# Antibody Fv design against an Anaerocolumna single-stranded DNA-binding protein

Target sequence: MNKAVLMGRLTRNPVVRVSTKGLPFAGFTLAVIRRIENNGEEETDYIKCITFDKQAEFAKKYIKQGSKILVVGRMQNYSYIGNNGQSILGLQIIVEEVEFAESKVR

Starting Fv, numbered sequentially along each chain: VH: EVQLVQSGPELKKPGASVKVSCKASGYTFTDYYINWVRQAPGQGLEWMGWIGTYTGRATYADDFKGRFVFSLDTSVSTAYLQISSLKAEDTAVYYCERSIFTDNWGQGTLVTVSS VL: DIQVTQSPSSLSASVGDRVTITCITSTDIKKALNWYQQKPGKVPKLLISGADELQPGVPSRFSGSGSGTDFTLTISSLQPEDVATYYCLQVSGSTSTFGQGTKVEIK

Co-folded model of the target and the binder:
């Protein structure tokens, strides 16, 4: 099983791109807060998320910097070439479910 | 011109299966997801779910988890809806829709389920 | 799935009347709501996206408003060609939900 459930706020507006095969996708980073129980200090995790299809359409049109959202997805490796030619391995979330994370009204 | 052309009407008996096709043209098929929408005679629209045309991943509305299956054949730019164990209540017009950036609907496919 | 309640289920009005149709969602969807028109025997047509953004070619007598959970479609002066059934669709997140529809007739 490979699942992640995250709730956080977008650090910036989503970046909308088209893959080399013409697939539209939207990427964004969530700021996810960890609380420190004893003194109320907070740490922030910055989690990269990638959306496709309906989730990308939703991200492009309706979420922006500061939006609080709930994401369910799977973790995926990604790699890039570092300054000295080394392959560097990172992690990102492939979004499978997304929704606004607001208090219910009614 | 963007077109979604659906397969013709189907008359089926309860317990049978049906496969409705939706052939896309006039755009790059894998760039846009496909919605499926149902409308029973004299009734309102029901959103059934969507399928990502690049990923092949389907999402279903709660009422359509089970006997309803979305699939693709990207080599012929076609989306499919398969309904198994047909019931009389499945009698409806079924639409495919391309939703990203534009309002493009197939013409609808009437599926009639009767004894 | 997010519940959507549309009202009224039907209405009858005279040519030139102001018509309002409402949709209420079970959760806050911001402006992630579309409005559709369906004439008898025709496929649905998108009128408004993003709660208030009129689609190209749609007459200016149509307008949308609302945010959060309460949304309204308004026809400022009903015309004979506006006889149709109207639907809202919530498009927030990963699933969508149509309202039950509002049948509009001329009396």
């Amino acid at each position: 099983m490979n699942k992640a459930v995250l709730m956080g706020r977008l650090t910036r507006n989503p970046v909308v791109r088209v893959s080399t095969k013409g697939l539209p996708f939207a990427g964004f980073t969530l700021a996810v807060i960890r609380r420190i129980e004893n003194n109320g200090e907070e740490e922030t995790d910055y989690i990269k998320c990638i959306t496709f299809d309906k989730q990308a359409e939703f991200a492009k049109k309706y979420i922006k910097q500061g939006s609080k959202i709930l994401v369910v997805g799977r973790m995926q490796n990604y790699s890039y070439i570092g300054n000295n030619g080394q392959s560097i391995l990172g992690l990102q979330i492939i979004v499978e479910e997304v929704e606004f994370a607001e208090s219910k009204v009614r | 011109e963007v077109q979604l052309v659906q397969s013709g009407p189907e008359l089926k008996k309860p317990g049978a299966s049906v496969k409705v096709s939706c052939k896309a043209s006039g755009y790059t098929f894998t760039d846009y997801y496909i919605n499926w929408v149902r409308q029973a005679p004299g009734q309102g629209l029901e959103w059934m779910g969507w399928i990502g045309t690049y990923t092949g991943r389907a999402t279903y509305a709660d009422d359509f988890k089970g006997r309803f299956v979305f699939s693709l054949d990207t080599s012929v730019s076609t989306a499919y809806l398969q309904i198994s164990s047909l019931k009389a209540e499945d009698t409806a017009v079924y639409y495919c829709e391309r939703s990203i950036f534009t309002d493009n609907w197939g013409q609808g496919t009437l599926v009639t389920v009767s004894s | 799935d997010i519940q959507v309640t549309q009202s009224p289920s039907s209405l009858s009005a005279s040519v030139g009347d102001r018509v309002t149709i409402t949709c209420i969602t079970s959760t806050d969807i911001k402006k992630a709501l579309n409005w559709y028109q369906q004439k008898p025997g025709k496929v649905p047509k998108l009128l408004i996206s993003g709660a208030d953004e009129l689609q190209p070619g749609v007459p200016s007598r149509f307008s949308g408003s609302g945010s959060g959970t309460d949304f309204t479609l308004t026809i400022s002066s009903l015309q004979p060609e506006d006889v149709a059934t109207y639907y809202c669709l919530q498009v927030s997140g990963s699933t969508s939900t149509f309202g039950q529809g509002t049948k509009v007739e001329i009396k």

Every structure and binding outcome here comes from computation, and none has been measured.

## Step 1: light-chain S92I/S94P

Light-chain S92I/S94P lowers predicted affinity, so the starting Fv remains the working design. In CDR-L3, S92 rests against target F100, while S94 hydrogen-bonds to target Q55 and the backbone of target V98. Proline has neither a hydroxyl nor a backbone NH, which could explain the loss. However, the variant has no reliable pose, and the two mutations cannot be judged separately.

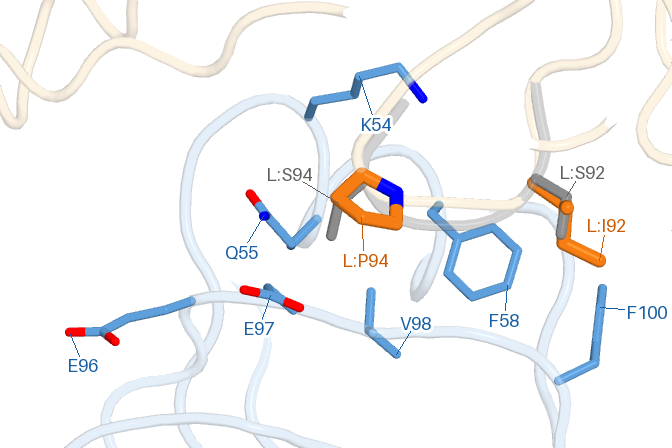
Light-chain S92I/S94P is overlaid on the earlier pose near target Q55, V98 and F100, with old side chains gray, new ones orange and target residues blue. These views use one predicted model apiece and draw its polar contacts as dashes; only those that persist from model to model count as bonds in the text.

## Step 2: heavy-chain Y33S

With heavy-chain Y33S, predicted affinity is lower, and the mutation is dropped. This CDR-H1 tyrosine lies against target D53, K54 and E57 and hydrogen-bonds to E57. Serine is probably too short to cover that surface, though the variant cannot be placed with confidence.

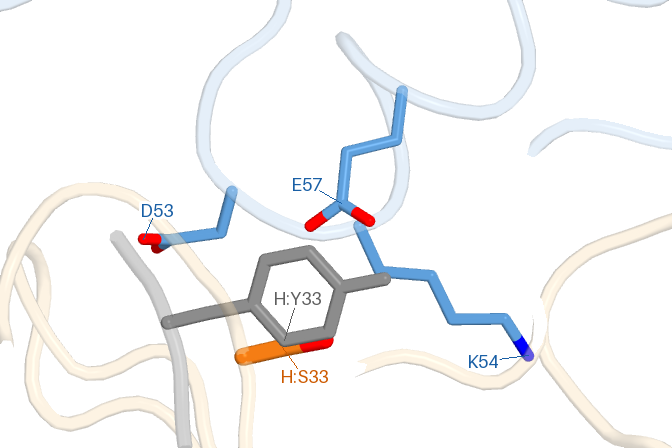
Heavy-chain Y33S is shown with target D53, K54 and E57.

## Step 3: heavy-chain Y33V and light-chain K31N

Heavy-chain Y33V with light-chain K31N also gives lower predicted affinity and is set aside. Valine lacks the tyrosine's reach and hydroxyl, whereas light-chain K31, in CDR-L1, only grazes target Y62. Given step 2, losing the ring is the likelier cause, but the mutations come together and the pose is uncertain.

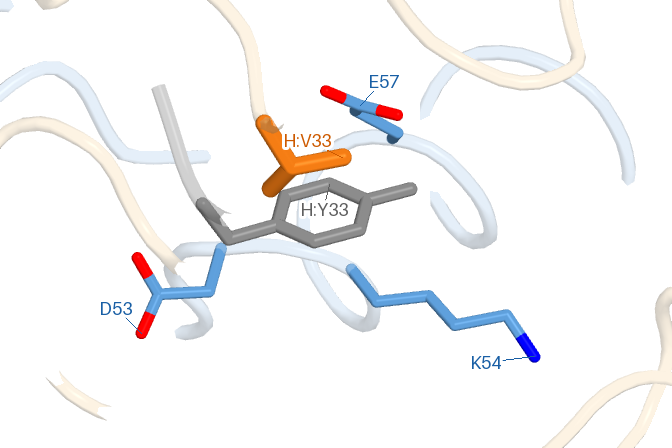
Heavy-chain Y33V appears beside target D53, K54 and E57.

## Step 4: heavy-chain I100E

Heavy-chain I100E raises predicted affinity and enters the working design. The CDR-H3 isoleucine only brushes target E57. Glutamate forms a salt bridge with target K54, and this charge pairing plausibly drives the gain.

Other contacts shift too. Light-chain S49 gains a hydrogen bond to target K61, and the light-chain G50 backbone gains one to target Y62. Heavy-chain Y33 loses its hold on target E57, and light-chain G93 its backbone bond to target K54.

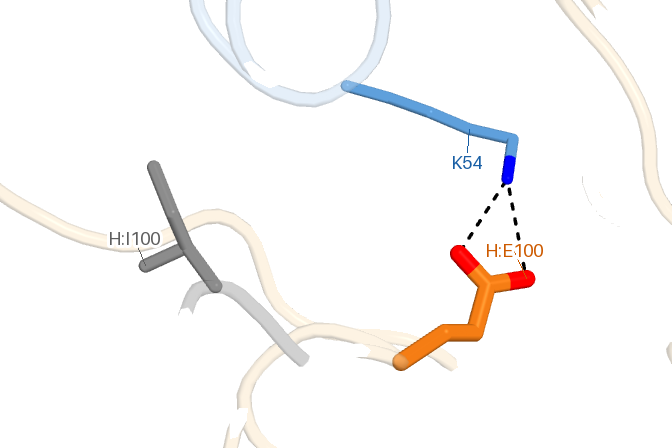
Heavy-chain I100E is shown with target K54, the old binder overlaid on the new pose.

## Step 5: light-chain G93Q

Predicted affinity falls with light-chain G93Q, which is not kept. The CDR-L3 glycine sits loosely beside target K54, F58, V98 and E99. Glutamine makes only faint contact with K54 and V98, and neighboring light-chain S94 loses its hydrogen bonds to target Q55 and V98. The long side chain seems to displace the loop.

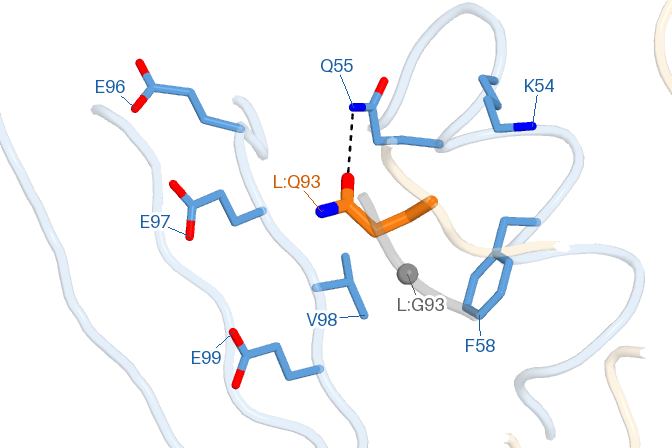
Light-chain G93Q is drawn among target K54, Q55, F58, V98 and E99.

## Step 6: heavy-chain Y54A

Heavy-chain Y54A leaves predicted affinity about the same, and the working design retains tyrosine. Either residue at this CDR-H2 position contacts target L23, suggesting that the ring adds little.

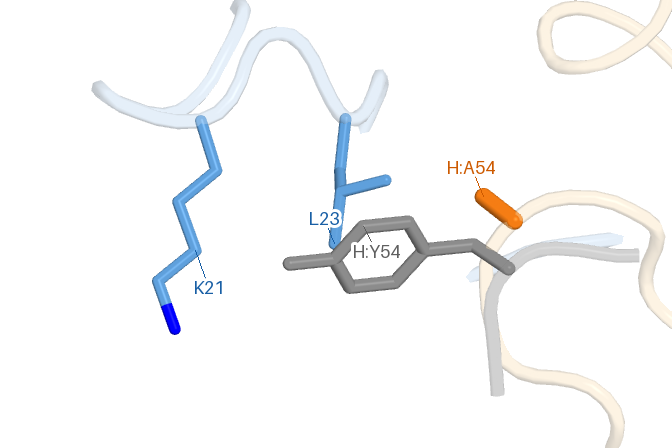
Heavy-chain Y54A is shown near target K21 and L23.

## Step 7: heavy-chain Y33S/W50R

Heavy-chain Y33S/W50R makes predicted affinity far lower and is discarded. Y33 covers target D53 and K54, and W50, in CDR-H2, covers those residues and target Q55. The mutations remove both aromatic rings and may bring a positive charge close to target K54. No dependable pose emerges, and arginine's own share of the loss is unknown.

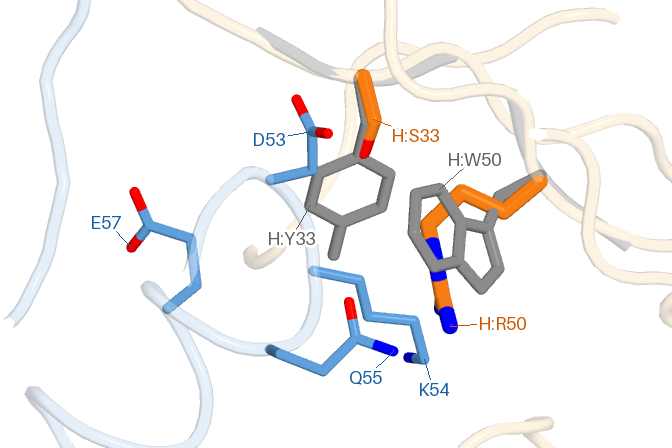
Heavy-chain Y33S/W50R is overlaid on the earlier pose beside target D53, K54, Q55 and E57.

## Step 8: heavy-chain T30N

Predicted affinity is essentially unchanged by heavy-chain T30N, so threonine stays. Both residues only skim target L23, consistent with this CDR-H1 position lying at the edge of the interface.

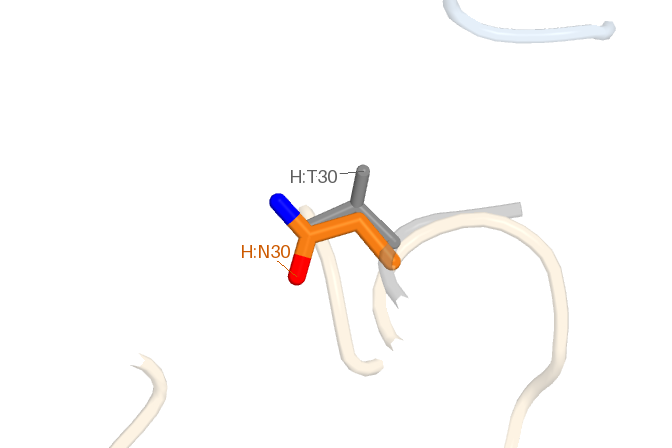
Heavy-chain T30N is shown with no target residue close enough to draw.

## Step 9: heavy-chain G52Y

Heavy-chain G52Y gives far lower predicted affinity and is not carried forward. The CDR-H2 glycine makes slight contact with target D53. A tyrosine may not fit there, or the loop may need glycine's backbone freedom. Without a trustworthy pose, the cause remains open.

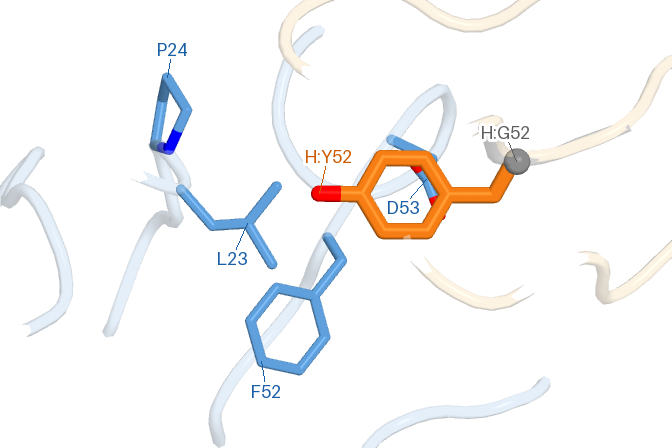
Heavy-chain G52Y is overlaid on the earlier pose near target L23, P24, F52 and D53.

## Step 10: heavy-chain W50H

For heavy-chain W50H, predicted affinity is lower, and tryptophan stays. Histidine keeps the contact with target K54 but gives up D53 and Q55, suggesting that the broader ring matters. Heavy-chain Y33 and T55 pick up contacts with target E57 and F52 respectively, while heavy-chain R57 comes close to the similarly charged target R74.

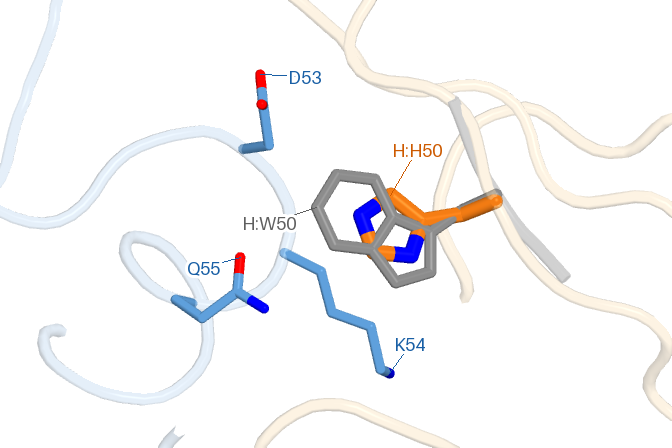
Heavy-chain W50H appears with target D53, K54 and Q55.

## Step 11: heavy-chain T53V and light-chain G93A

Heavy-chain T53V with light-chain G93A yields higher predicted affinity, and both join the working design. In CDR-H2, heavy-chain position 53 goes from a glancing contact with target D53 to a backbone hydrogen bond. Light-chain A93 nestles against target Q55, F58 and V98, and its backbone bonds to Q55. A methyl group appears to fit where glutamine does not, although neither mutation can be credited alone.

Heavy-chain Y33 regains contact with target E57, and light-chain S92 trades its contact with target F100 for a backbone bond to target K54. Light-chain V91 leaves target Y62, and light-chain S94 loses its bond to target Q55.

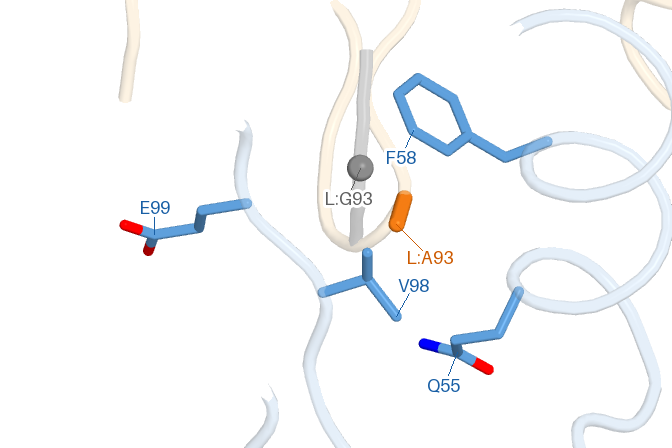
Light-chain G93A is shown with target Q55, F58, V98 and E99.

## Step 12: light-chain S49E

Light-chain S49E makes no clear difference to predicted affinity and is left out. The framework serine now only grazes target K61, whereas glutamate lies against it and forms a salt bridge. The cost of pulling both charges away from water may cancel the benefit.

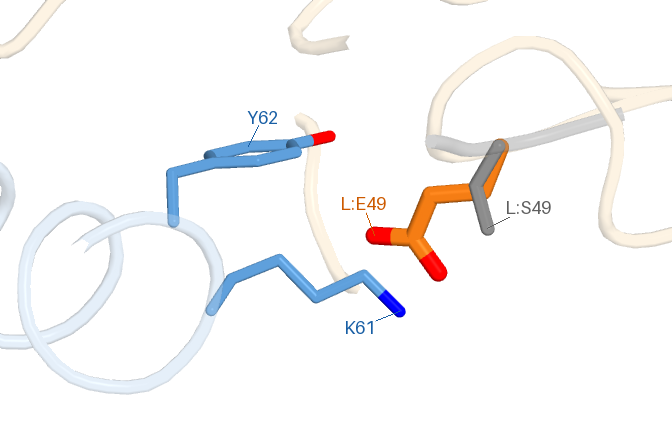
Light-chain S49E is drawn beside target K61 and Y62.

## Step 13: light-chain K30Y

Predicted affinity rises with light-chain K30Y, and the working design adopts it. The CDR-L1 lysine pairs with target E102 in the starting Fv, but by this step its only substantial contact is target F100. Tyrosine meets the same residue, so the contacts alone do not explain the gain. An aromatic ring may simply suit phenylalanine better than a flexible, charged chain does.

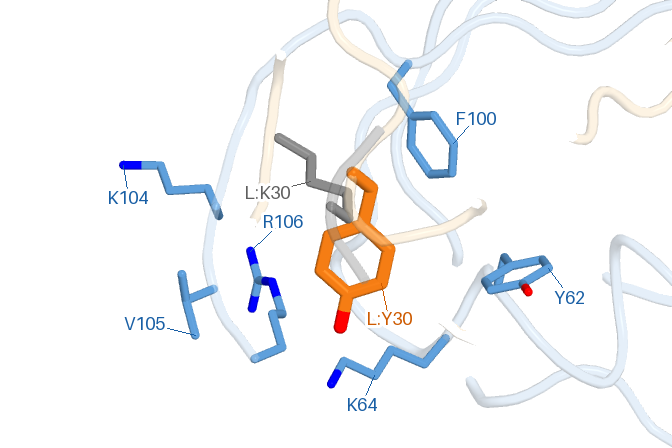
Light-chain K30Y is shown near target Y62, K64, F100 and R106.

## Step 14: heavy-chain Y54F and light-chain S49L

Heavy-chain Y54F with light-chain S49L leaves predicted affinity roughly level, and neither is kept. Phenylalanine retains the contact with target L23 and adds target F52. Leucine settles against target K61, and light-chain Y30 reaches target Y62. As in steps 6 and 12, these positions appear tolerant, and extra contacts bring no evident gain.

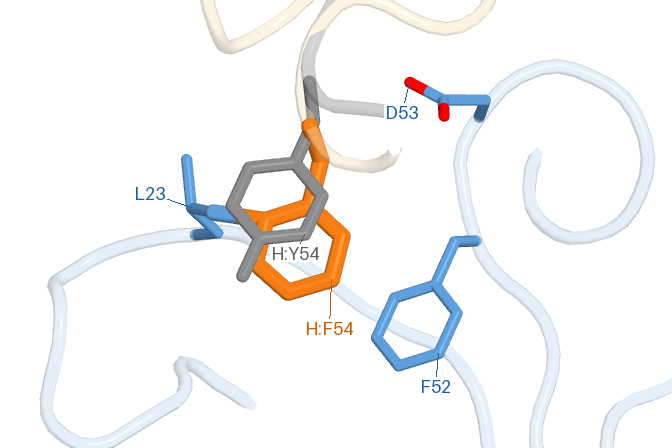
Heavy-chain Y54F appears with target L23, F52 and D53.

## Step 15: heavy-chain G52N

With heavy-chain G52N, predicted affinity is far lower, so glycine stays. Asparagine presses against target D53 and hydrogen-bonds to it, but heavy-chain F101 loses contact with target F58. Together with G52Y, this suggests that a side chain here disturbs the loop or the wider fit, even when it makes a bond of its own.

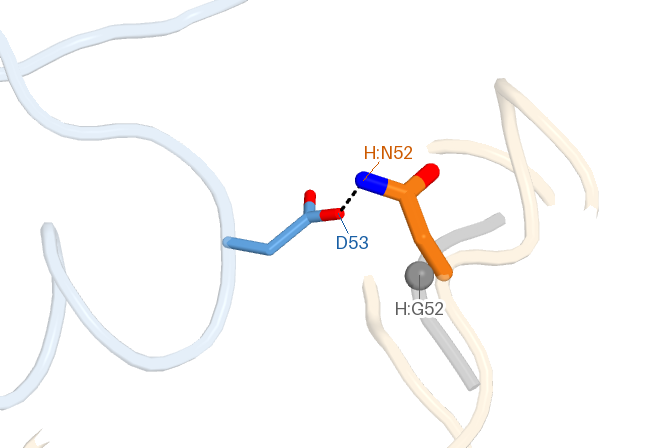
Heavy-chain G52N is shown beside target D53.

## The resulting design

The best design is the one from step 13, carrying heavy-chain T53V/I100E and light-chain K30Y/G93A. Its predicted affinity is far higher than that of the starting Fv, and its interface is modelled with confidence.

Final sequence: VH: EVQLVQSGPELKKPGASVKVSCKASGYTFTDYYINWVRQAPGQGLEWMGWIGVYTGRATYADDFKGRFVFSLDTSVSTAYLQISSLKAEDTAVYYCERSEFTDNWGQGTLVTVSS VL: DIQVTQSPSSLSASVGDRVTITCITSTDIYKALNWYQQKPGKVPKLLISGADELQPGVPSRFSGSGSGTDFTLTISSLQPEDVATYYCLQVSASTSTFGQGTKVEIK

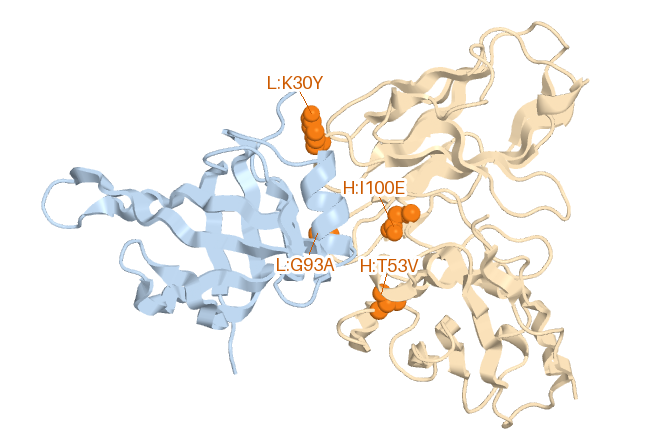
The final complex shows the target in pale blue and the binder in pale orange, with side chains that differ from the start as orange spheres.

## What this target wants from a binder

The predictions favor a binder centered on target D53 and the helix from K54 to Y62. Target K54 is the focus, surrounded by aromatic heavy-chain Y33, W47 and W50, paired with acidic heavy-chain E100, and hydrogen-bonded by light-chain S96 and the backbone of light-chain S92. Further along, heavy-chain F101 covers target E57, F58, K61 and Y62. Light-chain E53 pairs with target K61, and light-chain A32 and G50 meet target Y62. These supporting positions are not probed by mutation.

Toward the target's C-terminus, the models favor a small side chain at light-chain 93 against target Q55, F58 and V98, with alanine adopted alongside heavy-chain V53. They also prefer tyrosine to lysine at light-chain 30, against target F100. The substitutions tried at heavy-chain 30 and 54 and light-chain 49 matter little. Heavy-chain R57, initially paired with target E96, ends up near target R74, a possible repulsion that remains untested.

The predictions argue against replacing heavy-chain G52, shrinking the rings at heavy-chain 33 and 50, or placing a long side chain at light-chain 93. They also disfavor light-chain S92I/S94P as a pair.